Nanobody designs against octopus Domain-binding glutamic acid-rich 3

Target sequence: MPVILYSTSVSGCRATKKKIESIKTVLNSKNIEFTEIDISKDVEDKNKMRSLCGNEAALPPQLFNEEEYLGDYDLFYEAVEAQDVKKFLKLE

Starting nanobody (both chains are numbered sequentially): QVQLVETGGGLVQPGGSLRLSCTASGFTVSEYNMTWYRQAPGKQRELVAVILSYGDRTNYTDSVRGRFTISRDNTKNMVYLQMNSLKPEDTAVYYCNVQRFNSWGQGTQVTVSS

The two are predicted to dock like this:
Amino acid sequence: MPVILYSTSVSGCRATKKKIESIKTVLNSKNIEFTEIDISKDVEDKNKMRSLCGNEAALPPQLFNEEEYLGDYDLFYEAVEAQDVKKFLKLE
Amino acid sequence: QVQLVETGGGLVQPGGSLRLSCTASGFTVSEYNMTWYRQAPGKQRELVAVILSYGDRTNYTDSVRGRFTISRDNTKNMVYLQMNSLKPEDTAVYYCNVQRFNSWGQGTQVTVSS
């Protein structure tokens, strides 16, 4: 599955949880397959997410197509509002 | 083969401006995310600016937001970093990068000093 969602299941931030669930809801509603990687379960996954973003402070959620960084929740949401999600995900 | 060459660095006084250029070959800059990084002596390389292939969206590290502008010129296959209101803490070697190929240029030195 080329679409990858980096998430976390251990967050004190309700906003982070809402962002993750919103992304998953949109992907599922459009029948877009994706791999979810929970960075709270393995520090190596957190380090890989940050390395691929080019940002040592990057926080989930973050979206990728394979190893190409696509954007965070805010950019994904802009693509949703533009009805442009598949192009954003490099599926078209 | 993928190549990136940075130019435009130099010595400038605080408050001054510089425009860095990145010439790309072996790929089309509009098809990939393009980034500028910088590395000051004794510090880790840090992201400065990114321009995403989707919608030409840009993002900046907080310390440069409002002062630096990343852009690209698809007809010349080049990426730019316009740096305004330069400060001594902007002193660093600046690198252009295309993450898809993990490819970097040799860097260009920017020195901000009175």

The structures and binding effects below came from prediction rather than measurement, so they are plausible estimates at best.

Design 1. Leucine in place of the nanobody's Tyr54, with histidine in place of Gln99, was computed to be unfavorable. In CDR2, Tyr54 had packed against the target's Leu75, Ala79, Asp84 and Phe88 and hydrogen-bonded to Asp84, while Gln99 in CDR3 only grazed the target. The variant had no reliable pose. Losing the tyrosine's ring and hydroxyl was the likelier cause, though the replacements were not separated.

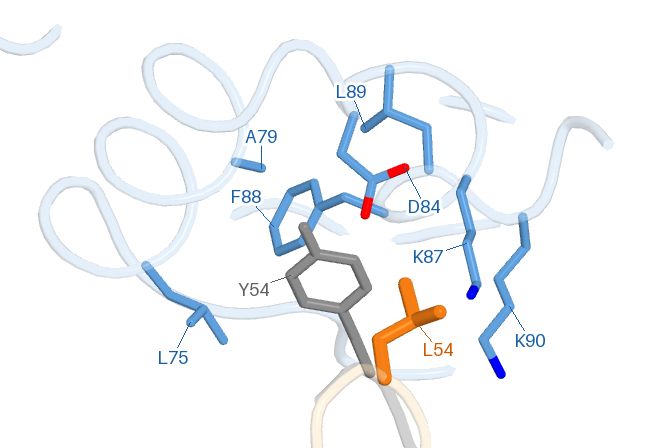
Leucine in place of Tyr54 (old side chain gray, new orange, target blue), overlaid on the parent's pose near target Leu75, Asp84 and Phe88. In every panel, a dashed line is a polar contact in that particular model; the discussion ignores those that don't recur across predictions.

Design 2. Alanine in place of Thr58 and glycine in place of Asn102 were predicted to be tolerated, with essentially no change. Neither position held a steady target contact before or after, and the parent sequence was kept.

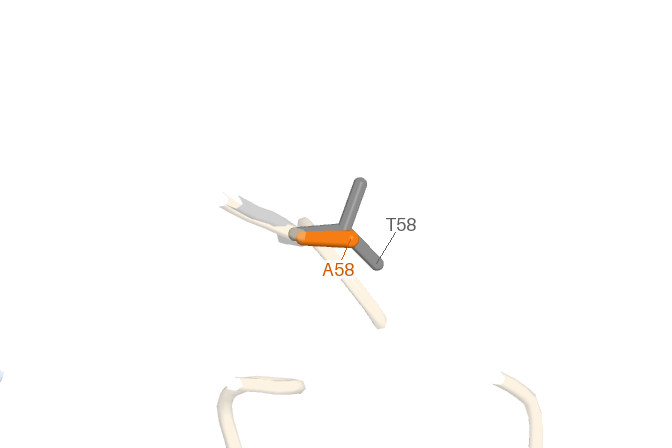
Alanine in place of Thr58, with no target residue near enough to draw.

Design 3. With isoleucine in place of Leu52 and serine in place of Arg57, the nanobody underperformed in silico. In CDR2, Leu52 had only brushed target Leu70 and Leu75, but Arg57 had lain against Leu75 and formed a salt bridge with Glu78. Serine is probably too short for either job, and the binding mode became uncertain.

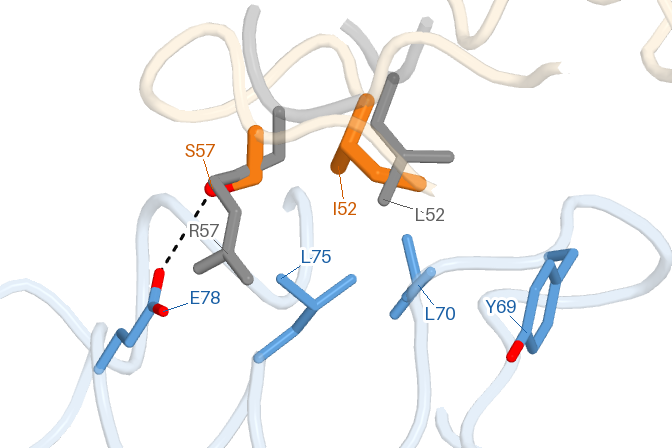
Isoleucine in place of Leu52 and serine in place of Arg57, near target Leu70, Leu75 and Glu78.

Design 4. Valine in place of Leu52, together with asparagine in place of Ser53, was expected to hurt. Ser53, also in CDR2, had hydrogen-bonded to target Lys90. No dependable pose emerged to show whether asparagine could do the same, and valine may have weakened an already marginal hydrophobic contact.

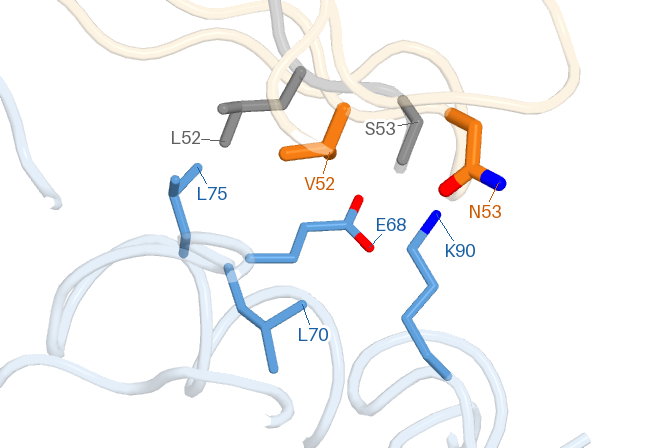
Valine in place of Leu52 and asparagine in place of Ser53, near target Leu70, Leu75 and Lys90.

Design 5. Lysine in place of Asn33 and threonine in place of Leu52 were inferior by the score. Asn33 in CDR1 had hydrogen-bonded to the backbone of Tyr69, on a target strand. Such bonds depend on reach and geometry, so a long, charged lysine may have fitted poorly, but the complex was too uncertain to tell.

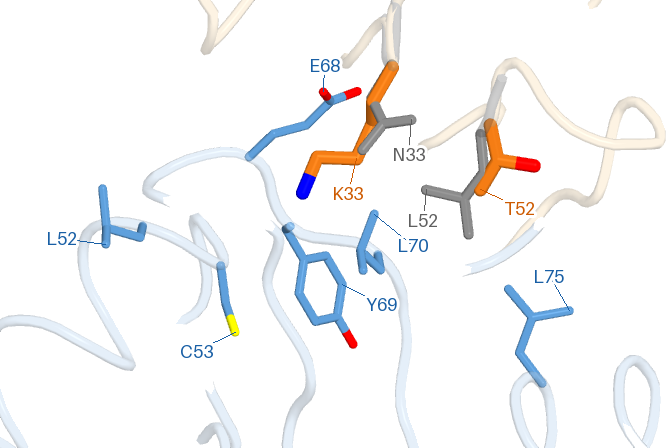
Lysine in place of Asn33 and threonine in place of Leu52, overlaid near target Tyr69, Leu70 and Leu75.

Design 6. Phenylalanine in place of Asn33, plus valine in place of Tyr54, was predicted to be damaging. Neither new side chain could form the old hydrogen bonds to the target's Tyr69 backbone and Asp84, and valine offered much less packing surface. Either change could explain why the pose was no longer well defined.

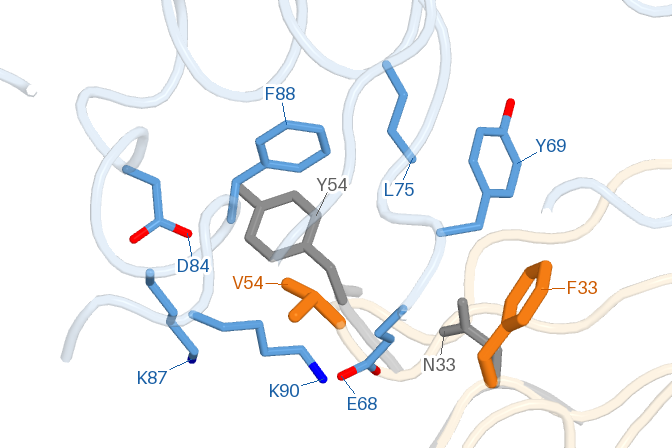
Phenylalanine in place of Asn33 and valine in place of Tyr54, overlaid near target Tyr69, Asp84 and Phe88.

Design 7. This design put phenylalanine in place of Leu52, glycine in place of Ser53 and histidine in place of Gln99, and it underperformed in silico. Glycine removed the hydroxyl available to target Lys90 and may have loosened CDR2. With three replacements and no trustworthy pose, the ring at 52 could not be judged alone.

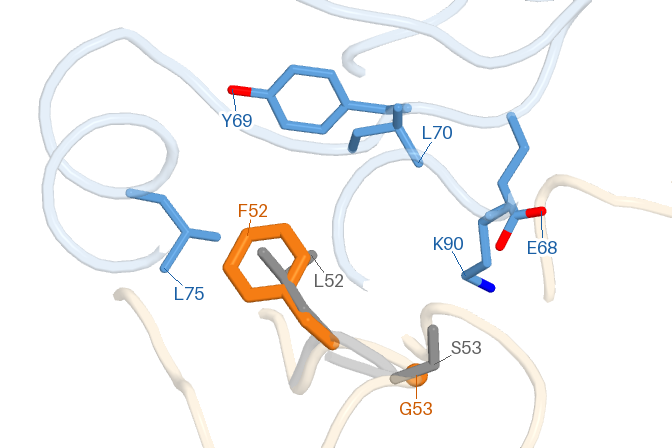
Phenylalanine in place of Leu52 and glycine in place of Ser53, overlaid near target Leu70, Leu75 and Lys90.

Design 8. Isoleucine in place of Leu52, now with alanine in place of Arg57, was computed to be unfavorable. As in design 3, the side chain that reached target Leu75 and Glu78 was cut short and the pose became unreliable. Both designs also carried isoleucine, however, so it may have shared the blame.

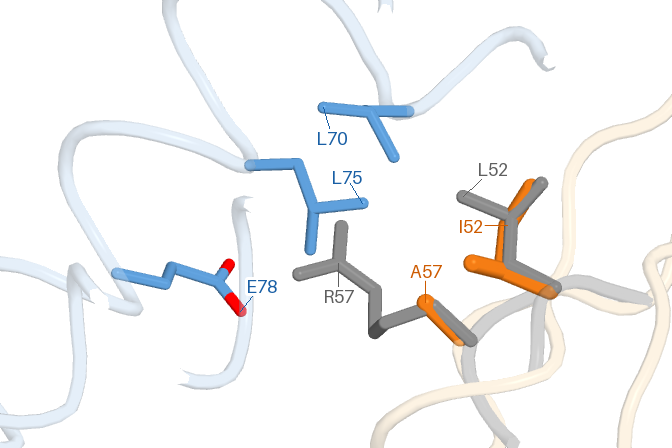
Isoleucine in place of Leu52 and alanine in place of Arg57, overlaid near target Leu70, Leu75 and Glu78.

Design 9. Tyrosine in place of Leu52, tryptophan in place of Ser53 and asparagine in place of Gln99 were together predicted to be advantageous. Tyr52 packed properly against target Leu75. Trp53 traded the hydrogen bond to Lys90 for packing against Lys87, Phe88 and Lys90, whose ring and long aliphatic stems suit an indole. Asn99 hydrogen-bonded to the backbone of the target's Leu52.

Elsewhere, the nanobody's Tyr32 and Arg100 gained contact with target Glu68, the arginine adding a salt bridge, while framework Leu47 left target Gly54. No single replacement could be credited, and all three entered the parent sequence.

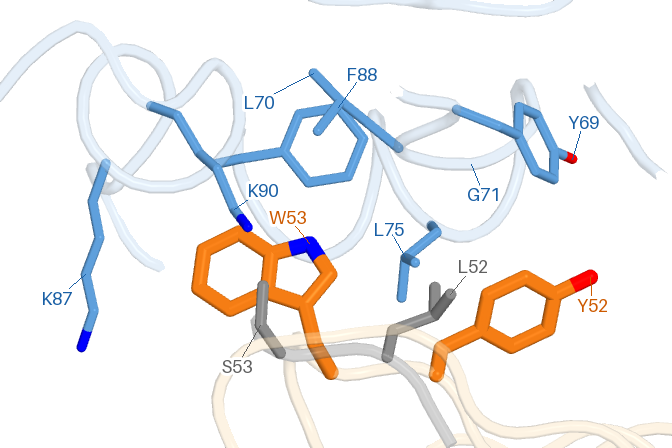
Tyrosine in place of Leu52 and tryptophan in place of Ser53, near target Leu75, Lys87, Phe88 and Lys90.

Design 10. Lysine in place of Tyr52, arginine in place of Tyr54 and glycine in place of Arg57 were expected to hurt badly. All three old side chains had rested on target Leu75, and no credible pose survived their removal. Positive charges were presumably poor substitutes for rings on this hydrophobic patch, despite the nearby acids.

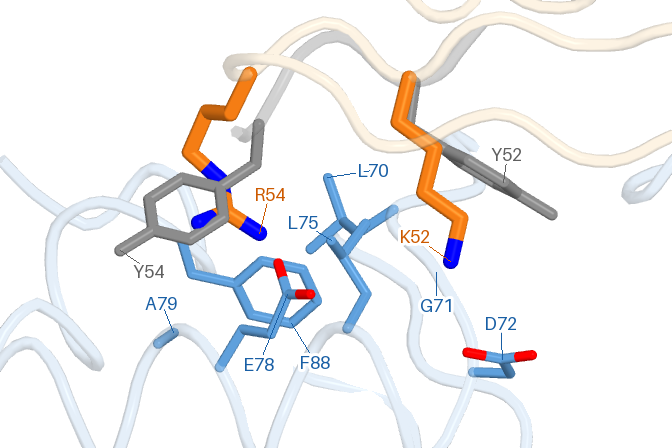
Lysine in place of Tyr52 and arginine in place of Tyr54, overlaid near target Leu75, Glu78 and Phe88.

Design 11. Leucine in place of Trp53 was far inferior by the score. This lone replacement left the nanobody without a dependable pose, suggesting that hydrophobicity alone was insufficient and that the indole's broad face was needed to cover target Lys87, Phe88 and Lys90.

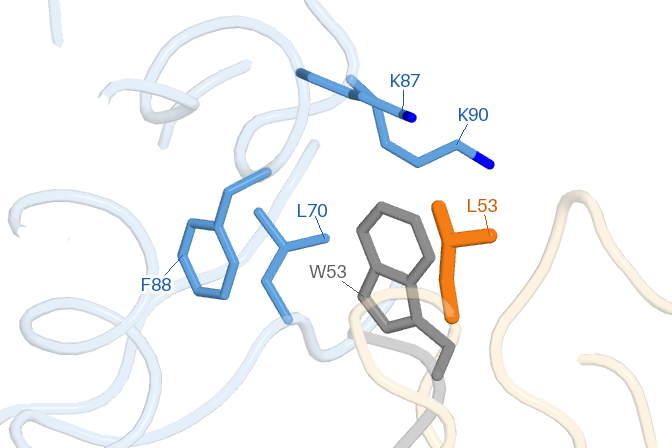
Leucine in place of Trp53, near target Lys87, Phe88 and Lys90.

Design 12. Glutamine in place of Asn33, arginine in place of Tyr54 and phenylalanine in place of Arg100 were computed to be strongly unfavorable. They disturbed three sites at once: the bond to the target's Tyr69 backbone, the packing around Phe88 and the salt bridge to Glu68. The resulting pose was too doubtful to apportion the loss.

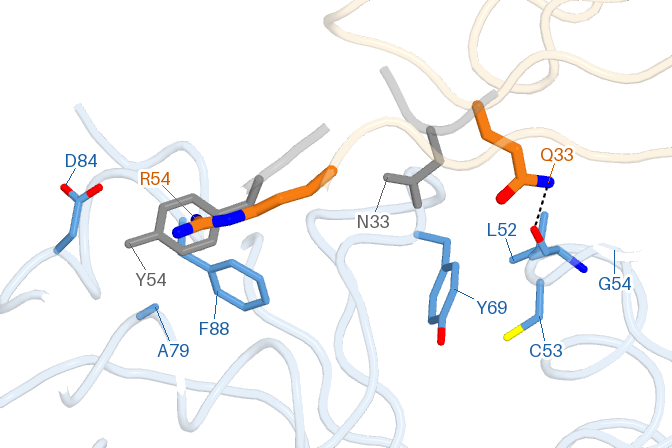
Glutamine in place of Asn33 and arginine in place of Tyr54, near target Tyr69, Asp84 and Phe88.

Design 13. Glutamate in place of Trp53 was predicted to be highly damaging. An acid might seem to suit target Lys87 and Lys90, yet no convincing complex formed. As with leucine, the lost aromatic surface was the likely problem, and exposed charge pairs often repay little.

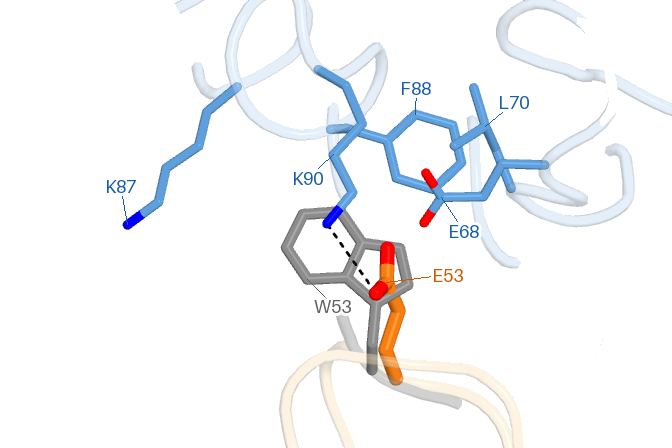
Glutamate in place of Trp53, near target Lys87, Phe88 and Lys90.

Design 14. With tyrosine in place of Arg57, the design outperformed the parent sequence in silico. The salt bridge to target Glu78 gave way to a hydrogen bond, and the ring packed against both Leu75 and Glu78. Reach and packing apparently mattered more here than charge. Tyr57 was carried forward.

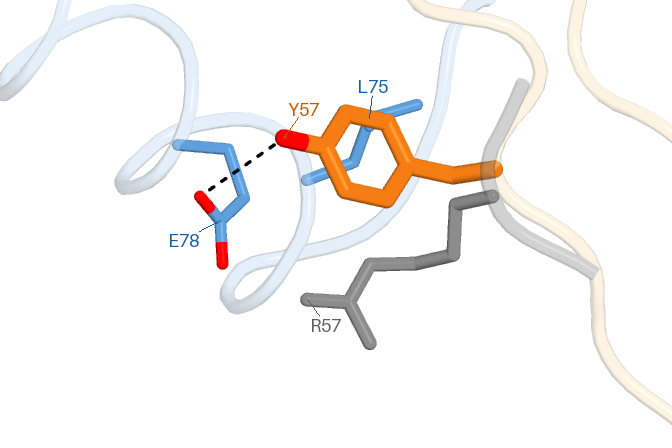
Tyrosine in place of Arg57, near target Leu75 and Glu78.

Design 15. Asparagine in place of Tyr52 was expected to hurt severely. The ring had by now been lying against target Tyr69 as well as Leu75. A short polar amide probably could not fill that space, and the nanobody's placement became uncertain.

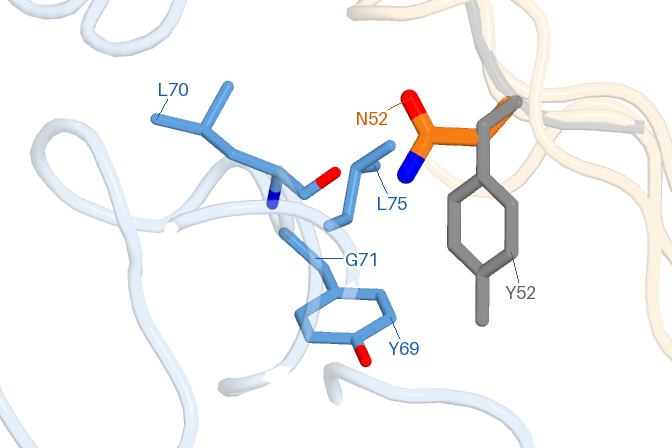
Asparagine in place of Tyr52, overlaid near target Tyr69 and Leu75.

Design 16. Aspartate in place of Asn99, with tyrosine in place of Arg100, greatly underperformed in silico. Asp99 lost the hydrogen bond to the target's Leu52 backbone, plausibly because a carboxylate cannot donate to a carbonyl. Framework Tyr37 also lost its packing on target Gly54. Tyr100 did lie against Glu67 and Glu68, whereas arginine had reached only Glu68.

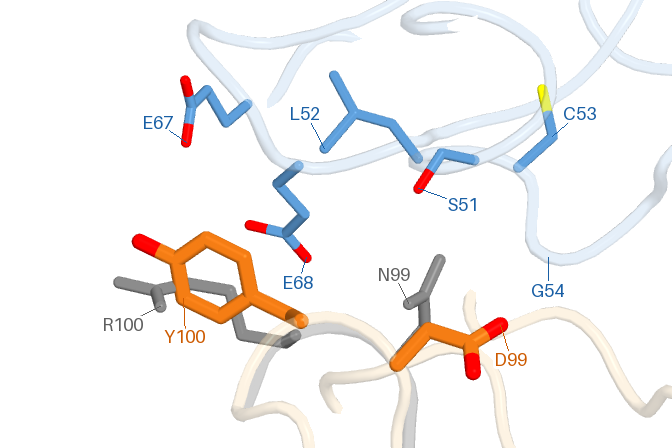
Aspartate in place of Asn99 and tyrosine in place of Arg100, near target Leu52, Gly54, Glu67 and Glu68.

Design 17. Arginine in place of Tyr32 and threonine in place of Asn33 were far inferior by the score. Where Tyr32 had made only glancing contact, Arg32 formed a salt bridge with target Glu68 but also approached the like-charged Lys90. Thr33 lost the hydrogen bond to the Tyr69 backbone, which Asn99 picked up. Repulsion, the lost Asn33 bond or both may have outweighed these gains.

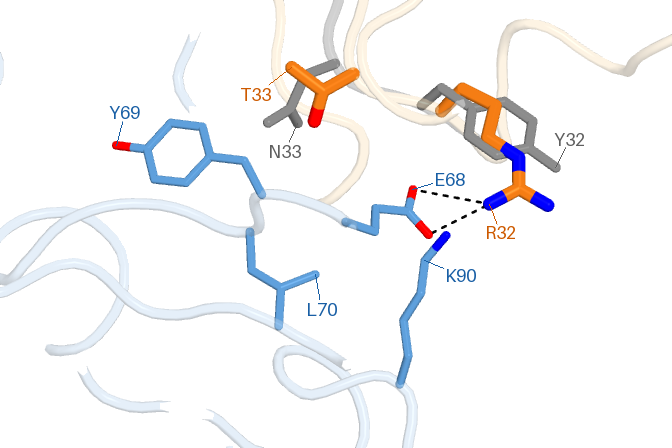
Arginine in place of Tyr32 and threonine in place of Asn33, near target Glu68, Tyr69 and Lys90.

Design 18. Tryptophan in place of Glu31 and tyrosine in place of Arg100 were computed to be favorable, and both were kept. Tyr100 again spread across target Glu67 and Glu68. Position 31 in CDR1 simply retained its backbone hydrogen bond to Lys90, so the contacts did not explain any contribution from tryptophan. Asn99 moved its bond from the backbone of target Leu52 to that of Cys53. Since Tyr100 appeared here too, Asp99 was the likelier culprit in design 16.

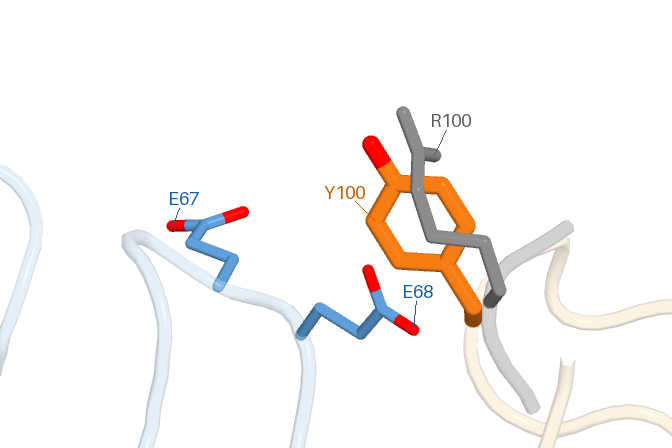
Tyrosine in place of Arg100, near target Glu67 and Glu68.

Design 18 was the best overall, far superior to the start by the score and with a confidently predicted interface. It carried Trp31, Tyr52, Trp53, Tyr57, Asn99 and Tyr100.

Final sequence: QVQLVETGGGLVQPGGSLRLSCTASGFTVSWYNMTWYRQAPGKQRELVAVIYWYGDYTNYTDSVRGRFTISRDNTKNMVYLQMNSLKPEDTAVYYCNVNYFNSWGQGTQVTVSS

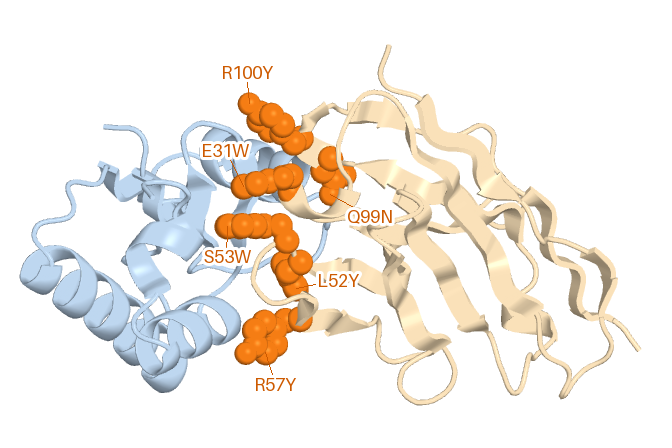
The whole final complex, with the target pale blue, the nanobody pale orange and side chains that differ from the start as orange spheres.

Against this target, the predictions favored an aromatic CDR2: tyrosines at 52, 54 and 57 around the target's Leu75, with those at 54 and 57 hydrogen-bonding to Asp84 and Glu78, and tryptophan at 53 across Lys87, Phe88 and Lys90. Single replacements supported the rings at 52, 53 and 57, while the case for Tyr54 rested on combined changes. The predictions also favored, only in combination, asparagines at 33 and 99 to bond with the target backbone, and tyrosines at 32 and 100 against the Glu67 and Glu68 stretch. Framework Tyr37 and Leu47 completed the interface at target Gly54 and Asn55.

The changes to avoid, by these predictions, were shrinking the CDR2 side chains, replacing Asn33, putting an acid at 99, and giving up a ring for a charge merely because an opposite charge lay nearby.